How does a binder cover exposed hydrophobic side chains when charges of both signs sit right beside them? That is the problem posed by this site on a DUF1987 domain-containing protein from a Bacteroidota bacterium. Burying nonpolar surface is generally favorable, but taking water away from a charge is costly unless a partner replaces it. Our binder is a nanobody of 118 residues. Every complex here is a computed model, and every outcome is predicted rather than measured.

Target sequence: MKPLFLKESEVLPAISLNPEIHFFEIKGKSIASDGNLFYNQVLHWLEEYCQNPNNQTTFNFRLEFFNIYSSKMLLSIIYKLNNLKAAGHDVIINWYYKFDDDDMLEAGEDYAFMVDVPFIFIRESNLEDEVFSAIVND

Starting nanobody: QVQLVEYGGGSVQAGGYLRLSCVASGSTSGIRAMGWYRQAPGKERELVASISDDGTTYYADSVKGRFTISRDNAKNTVYLQMNSLKPEDTAVYYCAALWIGDEEKIYWGQGTQVTVSS

Here is the predicted structure of the unmutated complex.
């Protein structure tokens, strides 16, 4: 399956979805008011991926900020990953948050309670030398 | 541009061990993940293990508990410690690096042969 690469803009995150190398990531800021074309590309790609997925999918959410519109699109992505897990595939979500960003951690915890996909919460320090994780959903 | 060079391949008896290394050079600041793939004759290339820039690792089921991927503090070298080697581990092993900037690229090494005799 062909990978999907969308480069970061001022208002939309970078997308890197590459099944052959087992790398799936959304990174940056998502503050556009009408990112429909952007996120529909991601959702359509994921719909095709779910027809012949890897045996394990680890999906990285490395978001600095996201607005209410983006929160709905992120939930749609997470629901597709949840459907993949429900179909019997191994799926893990890595949710990144800065060490002092309690709002980002809480957002990830809210998503984790809405689905069965296990979340690993990865705290990033300003010095980029501190990583820990917690698993939500088994 | 990124160049990858593998070291440490060779021949060992079943039950033996080898340690592969991969040294990245060039524009390495964009590297987001590095990994090891292998290809046996007549088979498709498969991901063996990977490590991302935050230290998160992945292992194929066939190597879990036997292989360990790591990288040094400089983050330009990745290692694959291969213990309890089996004849089915015989393959050409390739280092790969995922580079992300204005575009996404995958860089590959030339490969190193690992042969495990029964």
């Amino acid at each position: 399956m062909k990978p999907l690469f969308l480069k970061e803009s001022e208002v939309l995150p970078a997308i890197s979805l590459n099944p052959e190398i087992h790398f799936f990531e959304i990174k940056g800021k998502s503050i556009a008011s009408d990112g429909n074309l952007f996120y529909n590309q991601v959702l359509h790609w994921l719909e095709e991926y779910c027809q012949n997925p890897n045996n394990q999918t680890t999906f990285n959410f490395r978001l600095e900020f996201f607005n209410i519109y983006s929160s709905k699109m992120l939930l749609s992505i997470i629901y597709k990953l949840n459907n993949l897990k429900a179909a019997g595939h191994d799926v893990i979500i890595n949710w990144y948050y800065k060490f002092d960003d309690d709002d980002m951690l809480e957002a990830g915890e809210d998503y984790a309670f809405m689905v069965d996909v296990p979340f690993i919460f990865i705290r990033e320090s300003n010095l980029e030398d501190e990583v820990f994780s917690a698993i939500v959903n088994d | 541009q990124v160049q990858l060079v593998e070291y440490g391949g060779g021949s060992v008896q079943a039950g033996g061990y080898l340690r592969l290394s991969c040294v990245a050079s060039g524009s390495t600041s964009g590297i987001r993940a590095m990994g090891w793939y292998r290809q046996a004759p007549g088979k498709e290339r498969e991901l063996v293990a990977s490590i991302s820039d935050d230290g998160t690792t992945y292992y194929a089921d066939s190597v879990k508990g036997r292989f360990t991927i790591s990288r040094d503090n400089a983050k330009n070298t990745v290692y694959l410690q291969m213990n309890s080697l089996k004849p089915e581990d015989t393959a050409v092993y390739y280092c790969a690096a995922l580079w992300i900037g204005d575009e996404e690229k995958i860089y590959w090494g030339q490969g190193t042969q690992v042969t495990v005799s029964s």

Numbering runs sequentially along each chain, without an antibody scheme. At the start, the binder's CDR3 loop lies against target Phe5, Ile21 and Phe23. CDR1 reaches target Glu25, CDR2 meets Arg62 and Tyr96, and the framework touches Glu20 and His22. Each step mutates the template, meaning the best design so far, and is judged against it.

Does G55K improve binding to the target?

Prediction: No, it's roughly neutral. Neither glycine nor lysine at this CDR2 position keeps a lasting contact with the target. The pose shifts, but the new charge apparently finds no partner, and we keep the starting template.

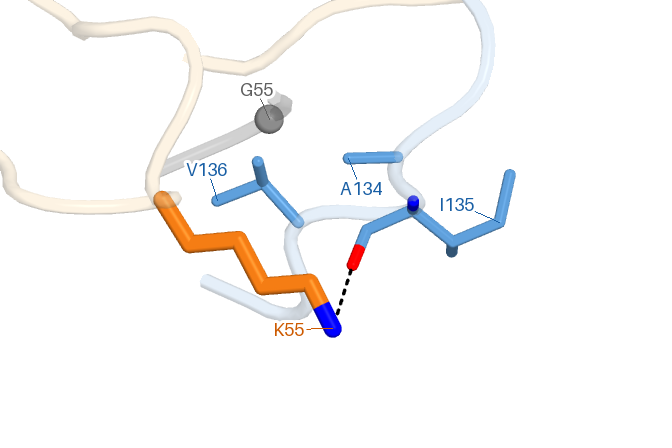
G55K, with the old residue in gray, the new side chain in orange, and target Ala134, Ile135 and Val136 in blue. These views use one predicted model apiece and draw its polar contacts as dashes; the description keeps to bonds found in a majority of the models.

Can the R32W variant out-bind the template?

Prediction: No, it falls far short. In CDR1, binder Arg32 rests against target Phe23 and Lys27 and forms a salt bridge with Glu25, despite the nearby positive charges of Lys27 and Arg62. With tryptophan, the binder cannot be placed reliably. A bulky, neutral ring probably suits this charged patch poorly.

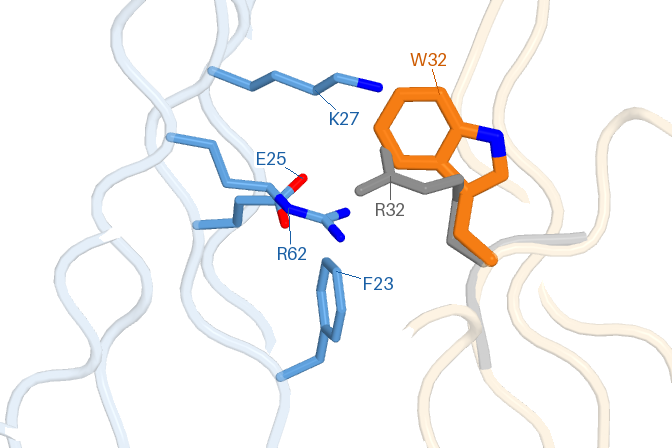
R32W laid onto the template's pose, with target Phe23, Glu25, Lys27 and Arg62.

What happens to binding if we go with D54E?

Prediction: Nothing really; it's roughly unchanged. Binder Asp54, in CDR2, touches target Tyr96 and hydrogen-bonds to it. In a shifted pose, glutamate still touches Tyr96 and adds a salt bridge to target Arg62, while binder Thr56 takes over the hydrogen bond. The longer acid also approaches target Glu124, and that repulsion may cancel the gain. The template stands.

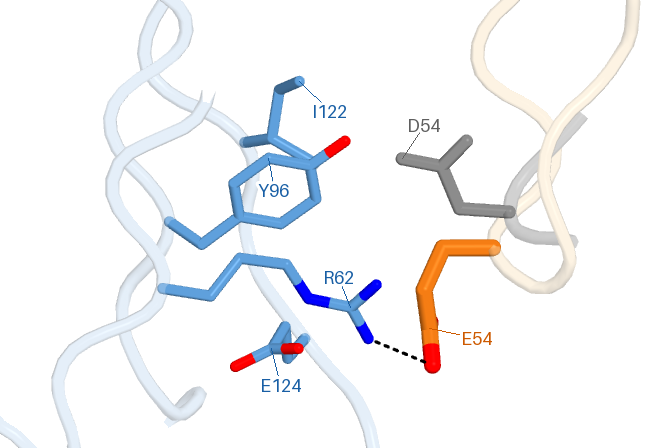
D54E beside target Arg62, Tyr96, Ile122 and Glu124.

Would D54L tighten or loosen the grip on the target?

Prediction: Tighten it. The hydrogen bond to target Tyr96 goes, the pose shifts, and leucine settles against both Tyr96 and Arg62. An aromatic ring and an arginine's carbon chain both offer nonpolar surface, which leucine can plausibly use without bringing a negative charge near target Glu124. D54L enters the template.

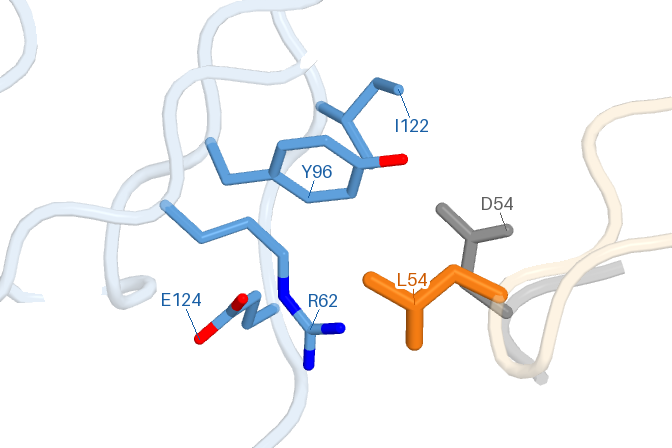
D54L among target Arg62, Tyr96, Ile122 and Glu124.

If I100V+E104Q went into the binder, would the complex be more or less stable?

Prediction: Much less stable. In the template's CDR3, Ile100 lies against target Phe5 and Phe23, while Glu104 touches Phe5 and hydrogen-bonds to Ser16. The mutations look conservative, removing a carbon and a charge, yet they leave no dependable pose. We cannot divide the blame, and neither is kept.

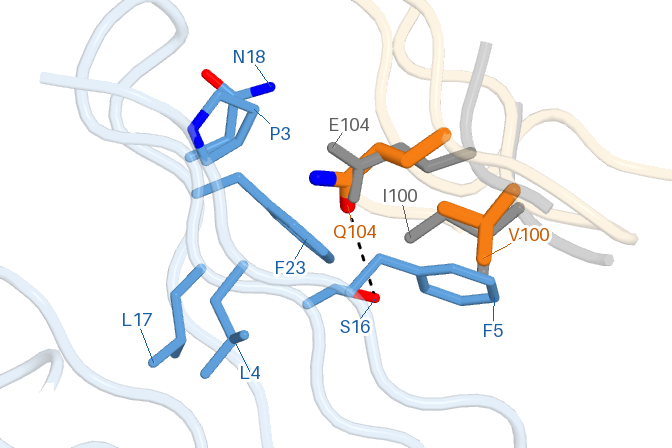
I100V+E104Q, with target residues including Phe5, Ser16, Asn18 and Phe23.

Up, down, or flat: binding after L54D+G101D?

Prediction: Far down. Binder Leu54 had covered target Arg62 and Tyr96, and Gly101 in CDR3 only grazed Phe5; now the model finds no convincing arrangement. Losing leucine undoes an earlier gain, but the starting design did dock with Asp54. That suggests Asp101 adds trouble of its own, perhaps through its charge or by restricting the loop.

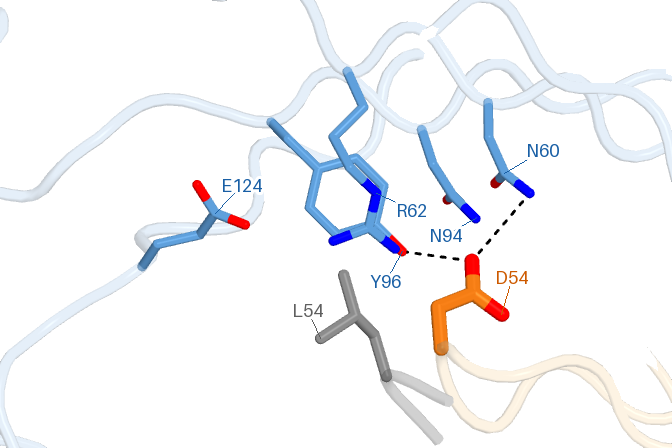
The L54D mutation of this pair, with target Asn60, Arg62, Asn94, Tyr96 and Glu124.

Does L98F improve binding to the target?

Prediction: No, it makes binding worse. Leucine and phenylalanine at this CDR3 position both contact target Ile21 and Phe23, so the ring wins no new partner. Meanwhile, binder Tyr58 loses contact with target Gln56. The extra bulk may disturb how the binder sits, and Leu98 stays.

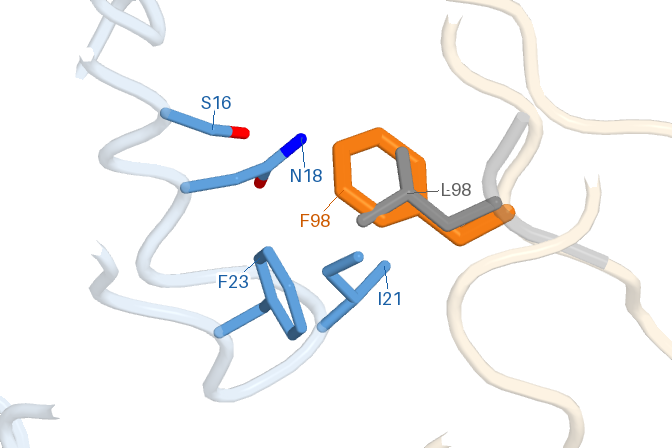
L98F near target Ser16, Asn18, Ile21 and Phe23.

Can the R32W variant out-bind the template now that Leu54 is present?

Prediction: No, it again falls far short. In this template, binder Arg32 lies near target Lys27 and Arg62 with no steady salt bridge, so it looks dispensable. Yet tryptophan once more leaves the pose uncertain. These contacts don't explain the loss, and a broken salt bridge is unlikely to be the whole story.

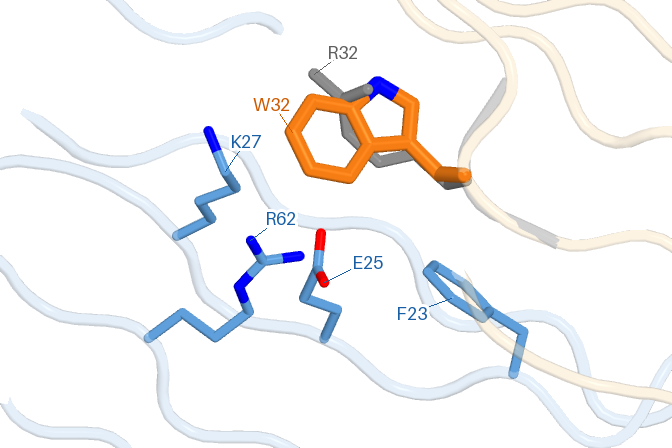
R32W overlaid on the Leu54 template's pose, with target Phe23, Glu25, Lys27 and Arg62.

What happens to binding if we go with I106M?

Prediction: It improves. Binder Ile106, in CDR3, only brushes target Asn18 and Ile21, whereas methionine makes fuller contact with Ile21. Its longer, flexible chain probably reaches this helical residue more easily. Elsewhere, binder Ser50 gains a hydrogen bond to the Ile21 backbone, and binder Asp53 loses its salt bridge to target Arg62. I106M joins D54L in the template.

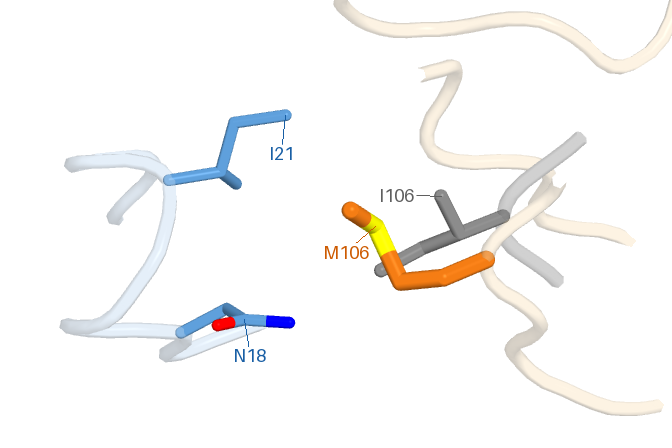
I106M beside target Asn18 and Ile21.

Would R32M+S52A tighten or loosen the grip on the target?

Prediction: Loosen it, by a lot. Here binder Arg32 pairs with target Glu25, and both it and CDR2's Ser52 touch target Phe23. Methionine drops the charge, alanine drops a hydroxyl, and no trustworthy pose emerges. This fits a preference for arginine at position 32, although S52A may contribute. Both are discarded.

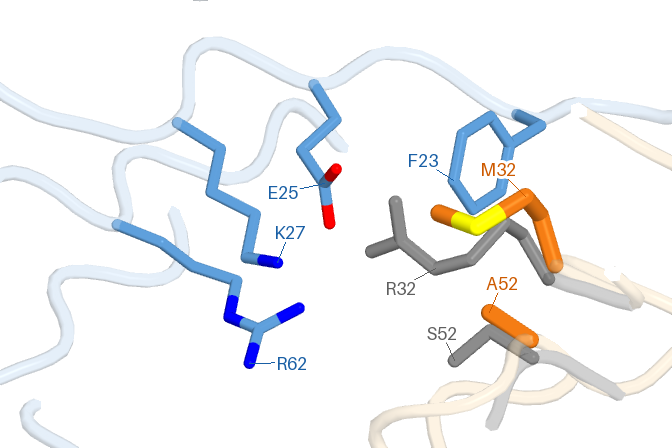
R32M+S52A laid onto the template's pose, with target Phe23, Glu25, Lys27 and Arg62.

If T56V+Y58Q went into the binder, would the complex be more or less stable?

Prediction: More stable. In CDR2, binder Thr56 had touched target Thr58; valine instead meets target Tyr96 and Ile122, natural company for a nonpolar group. Binder Tyr58 had leaned on target His22 and Gln56; glutamine hydrogen-bonds to the His22 backbone and to target Thr58. Either mutation, or both, could supply the gain.

Other binder residues adjust too. Arg32 trades target Phe23 for Lys27, and Leu47 leaves target Ile21. Tyr37 now touches Ile21 and moves its hydrogen bond from the backbone of Glu20 to that of Ile21. Both mutations enter the template.

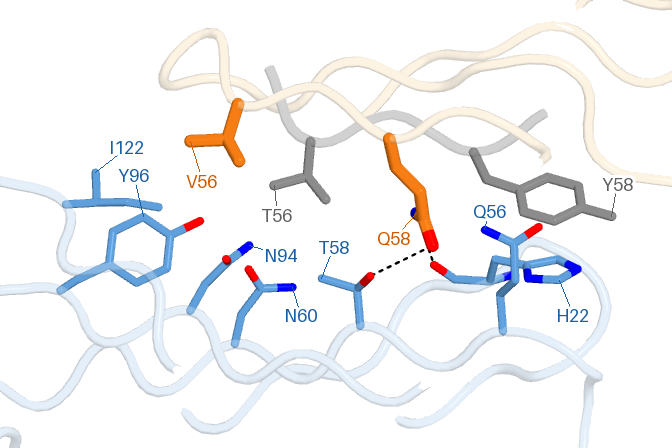
T56V+Y58Q, with target residues including His22, Gln56, Thr58, Tyr96 and Ile122.

Up, down, or flat: binding after D102N+E103G?

Prediction: Sharply down. In CDR3, binder Asp102 forms a salt bridge with target Lys7, which asparagine reduces to a hydrogen bond. Binder position 103 just skims target Phe5 before and after. The lost charge pair is a plausible cause, but glycine also removes an acid and may loosen the loop. The template keeps both acids.

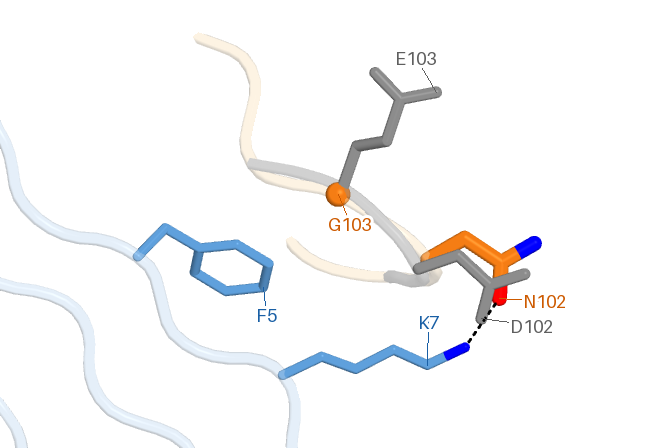
D102N+E103G near target Phe5 and Lys7.

Does V56M improve binding to the target?

Prediction: No, it makes binding worse. Binder Val56 contacts both Tyr96 and Ile122 on the target's strands, while methionine keeps only Ile122. The backbone of binder Tyr59 also loses its hydrogen bond to target Gln56. This spot seems to suit a compact nonpolar side chain, so valine stays.

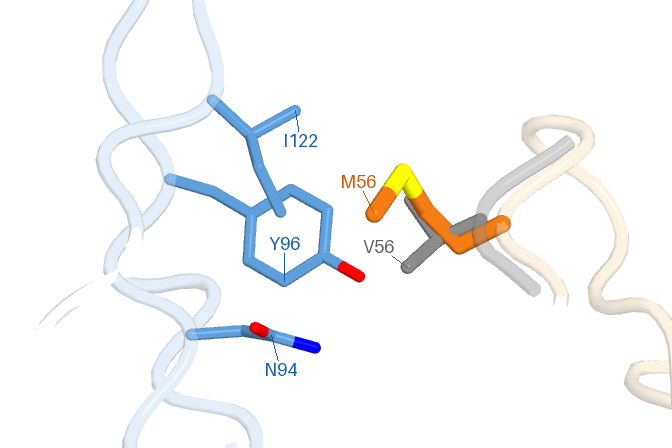
V56M beside target Asn94, Tyr96 and Ile122.

Can the E104Y variant out-bind the template?

Prediction: No, it falls short by a wide margin. Tyrosine keeps the contact with target Phe5 but hydrogen-bonds to Asn18 instead of Ser16, and binder Ala33 comes away from target Phe23. Along with the earlier pair containing E104Q, this suggests that glutamate's charge or bonding geometry matters, though the contacts hardly explain so large a drop.

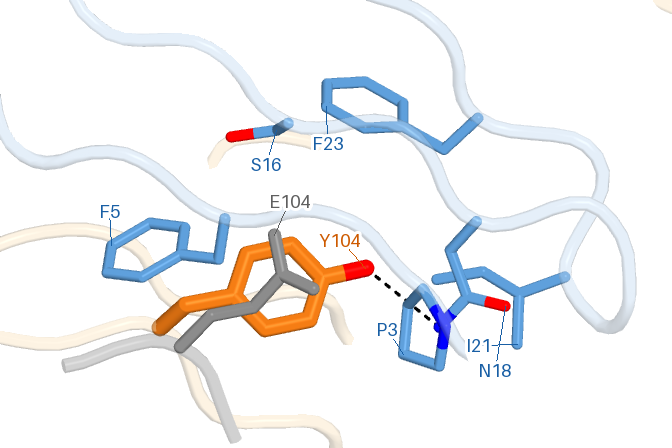
E104Y, with target residues including Phe5, Ser16, Asn18 and Phe23.

What happens to binding if we go with D102V+M106K?

Prediction: Binding gets much weaker. Valine removes the acid that pairs with target Lys7, and lysine puts a charge where binder Met106 covered target Ile21. Either could be costly, but the variant has no well-defined pose to inspect, and the effects cannot be separated. The template is unchanged.

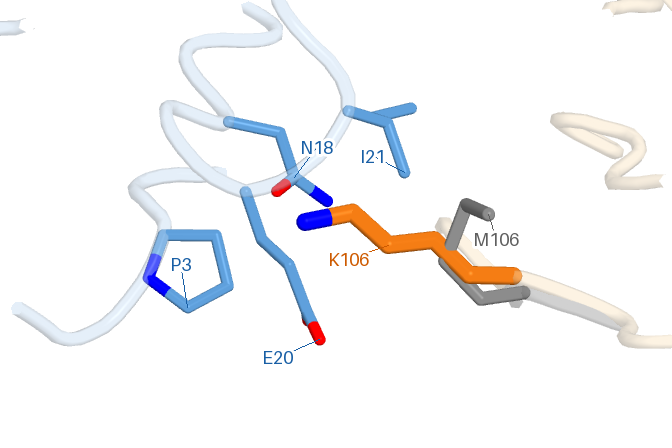
The M106K mutation laid onto the template's pose, with target Pro3, Asn18, Glu20 and Ile21.

Would R32K+Y59F tighten or loosen the grip on the target?

Prediction: Loosen it greatly. Binder Arg32 pairs with target Glu25 and rests on Lys27, while Tyr59 in CDR2 bonds to target Gln56 through its backbone. In principle, lysine and phenylalanine could preserve both links, yet the binder's placement becomes unreliable. Arginine's broad, flat guanidinium group may matter beyond its charge, though we cannot exclude the lost tyrosine hydroxyl. Neither mutation is kept.

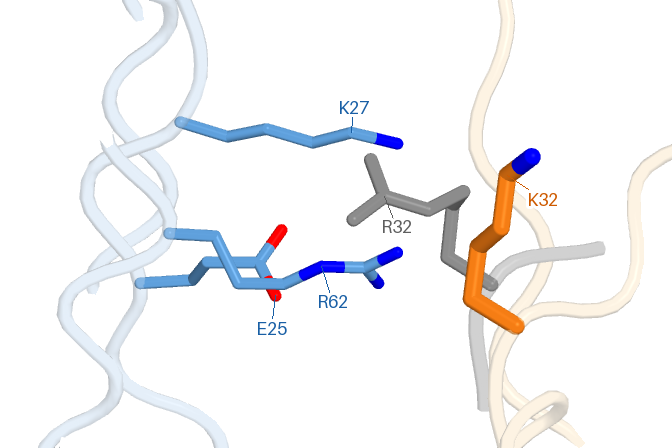
The R32K mutation of this pair, with target Glu25, Lys27 and Arg62.

The best design overall carries D54L+T56V+Y58Q+I106M. It is predicted to bind far better than the starting nanobody, with a confidently modelled interface.

Final sequence: QVQLVEYGGGSVQAGGYLRLSCVASGSTSGIRAMGWYRQAPGKERELVASISDLGVTQYADSVKGRFTISRDNAKNTVYLQMNSLKPEDTAVYYCAALWIGDEEKMYWGQGTQVTVSS

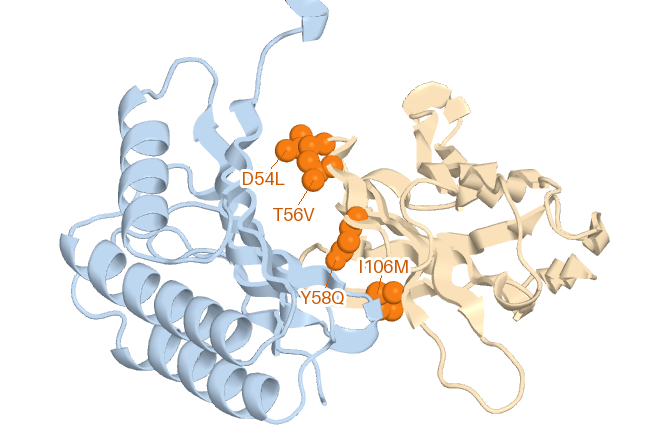
The whole final complex, with the target in pale blue, the binder in pale orange, and side chains that differ from the start as orange spheres.

So what does this target want from a binder? The predictions favor nonpolar side chains of the right size on two patches. Binder Leu54 and Val56 cover target Tyr96 and its neighbors Arg62 and Ile122. Binder Leu98, Ile100 and Met106 cover the surface formed by target Ile21, Phe23 and Phe5, helped by Ala33 and the framework's Tyr37 and Trp108.

Around those patches, the predictions favor matched polar partners. Binder Arg32 pairs with target Glu25, Asp102 with target Lys7, and Asp53, in the final model, once again with target Arg62. Binder Glu104 hydrogen-bonds to target Ser16, and Gln58 to target Thr58 and the His22 backbone.

They disfavor larger aromatic replacements at binder positions 32, 98 and 104, and methionine at 56. Less certainly, because these mutations come in pairs, they also argue against neutralizing the CDR3 acids, adding charge at 101 or 106, and exchanging Arg32 even for methionine or lysine.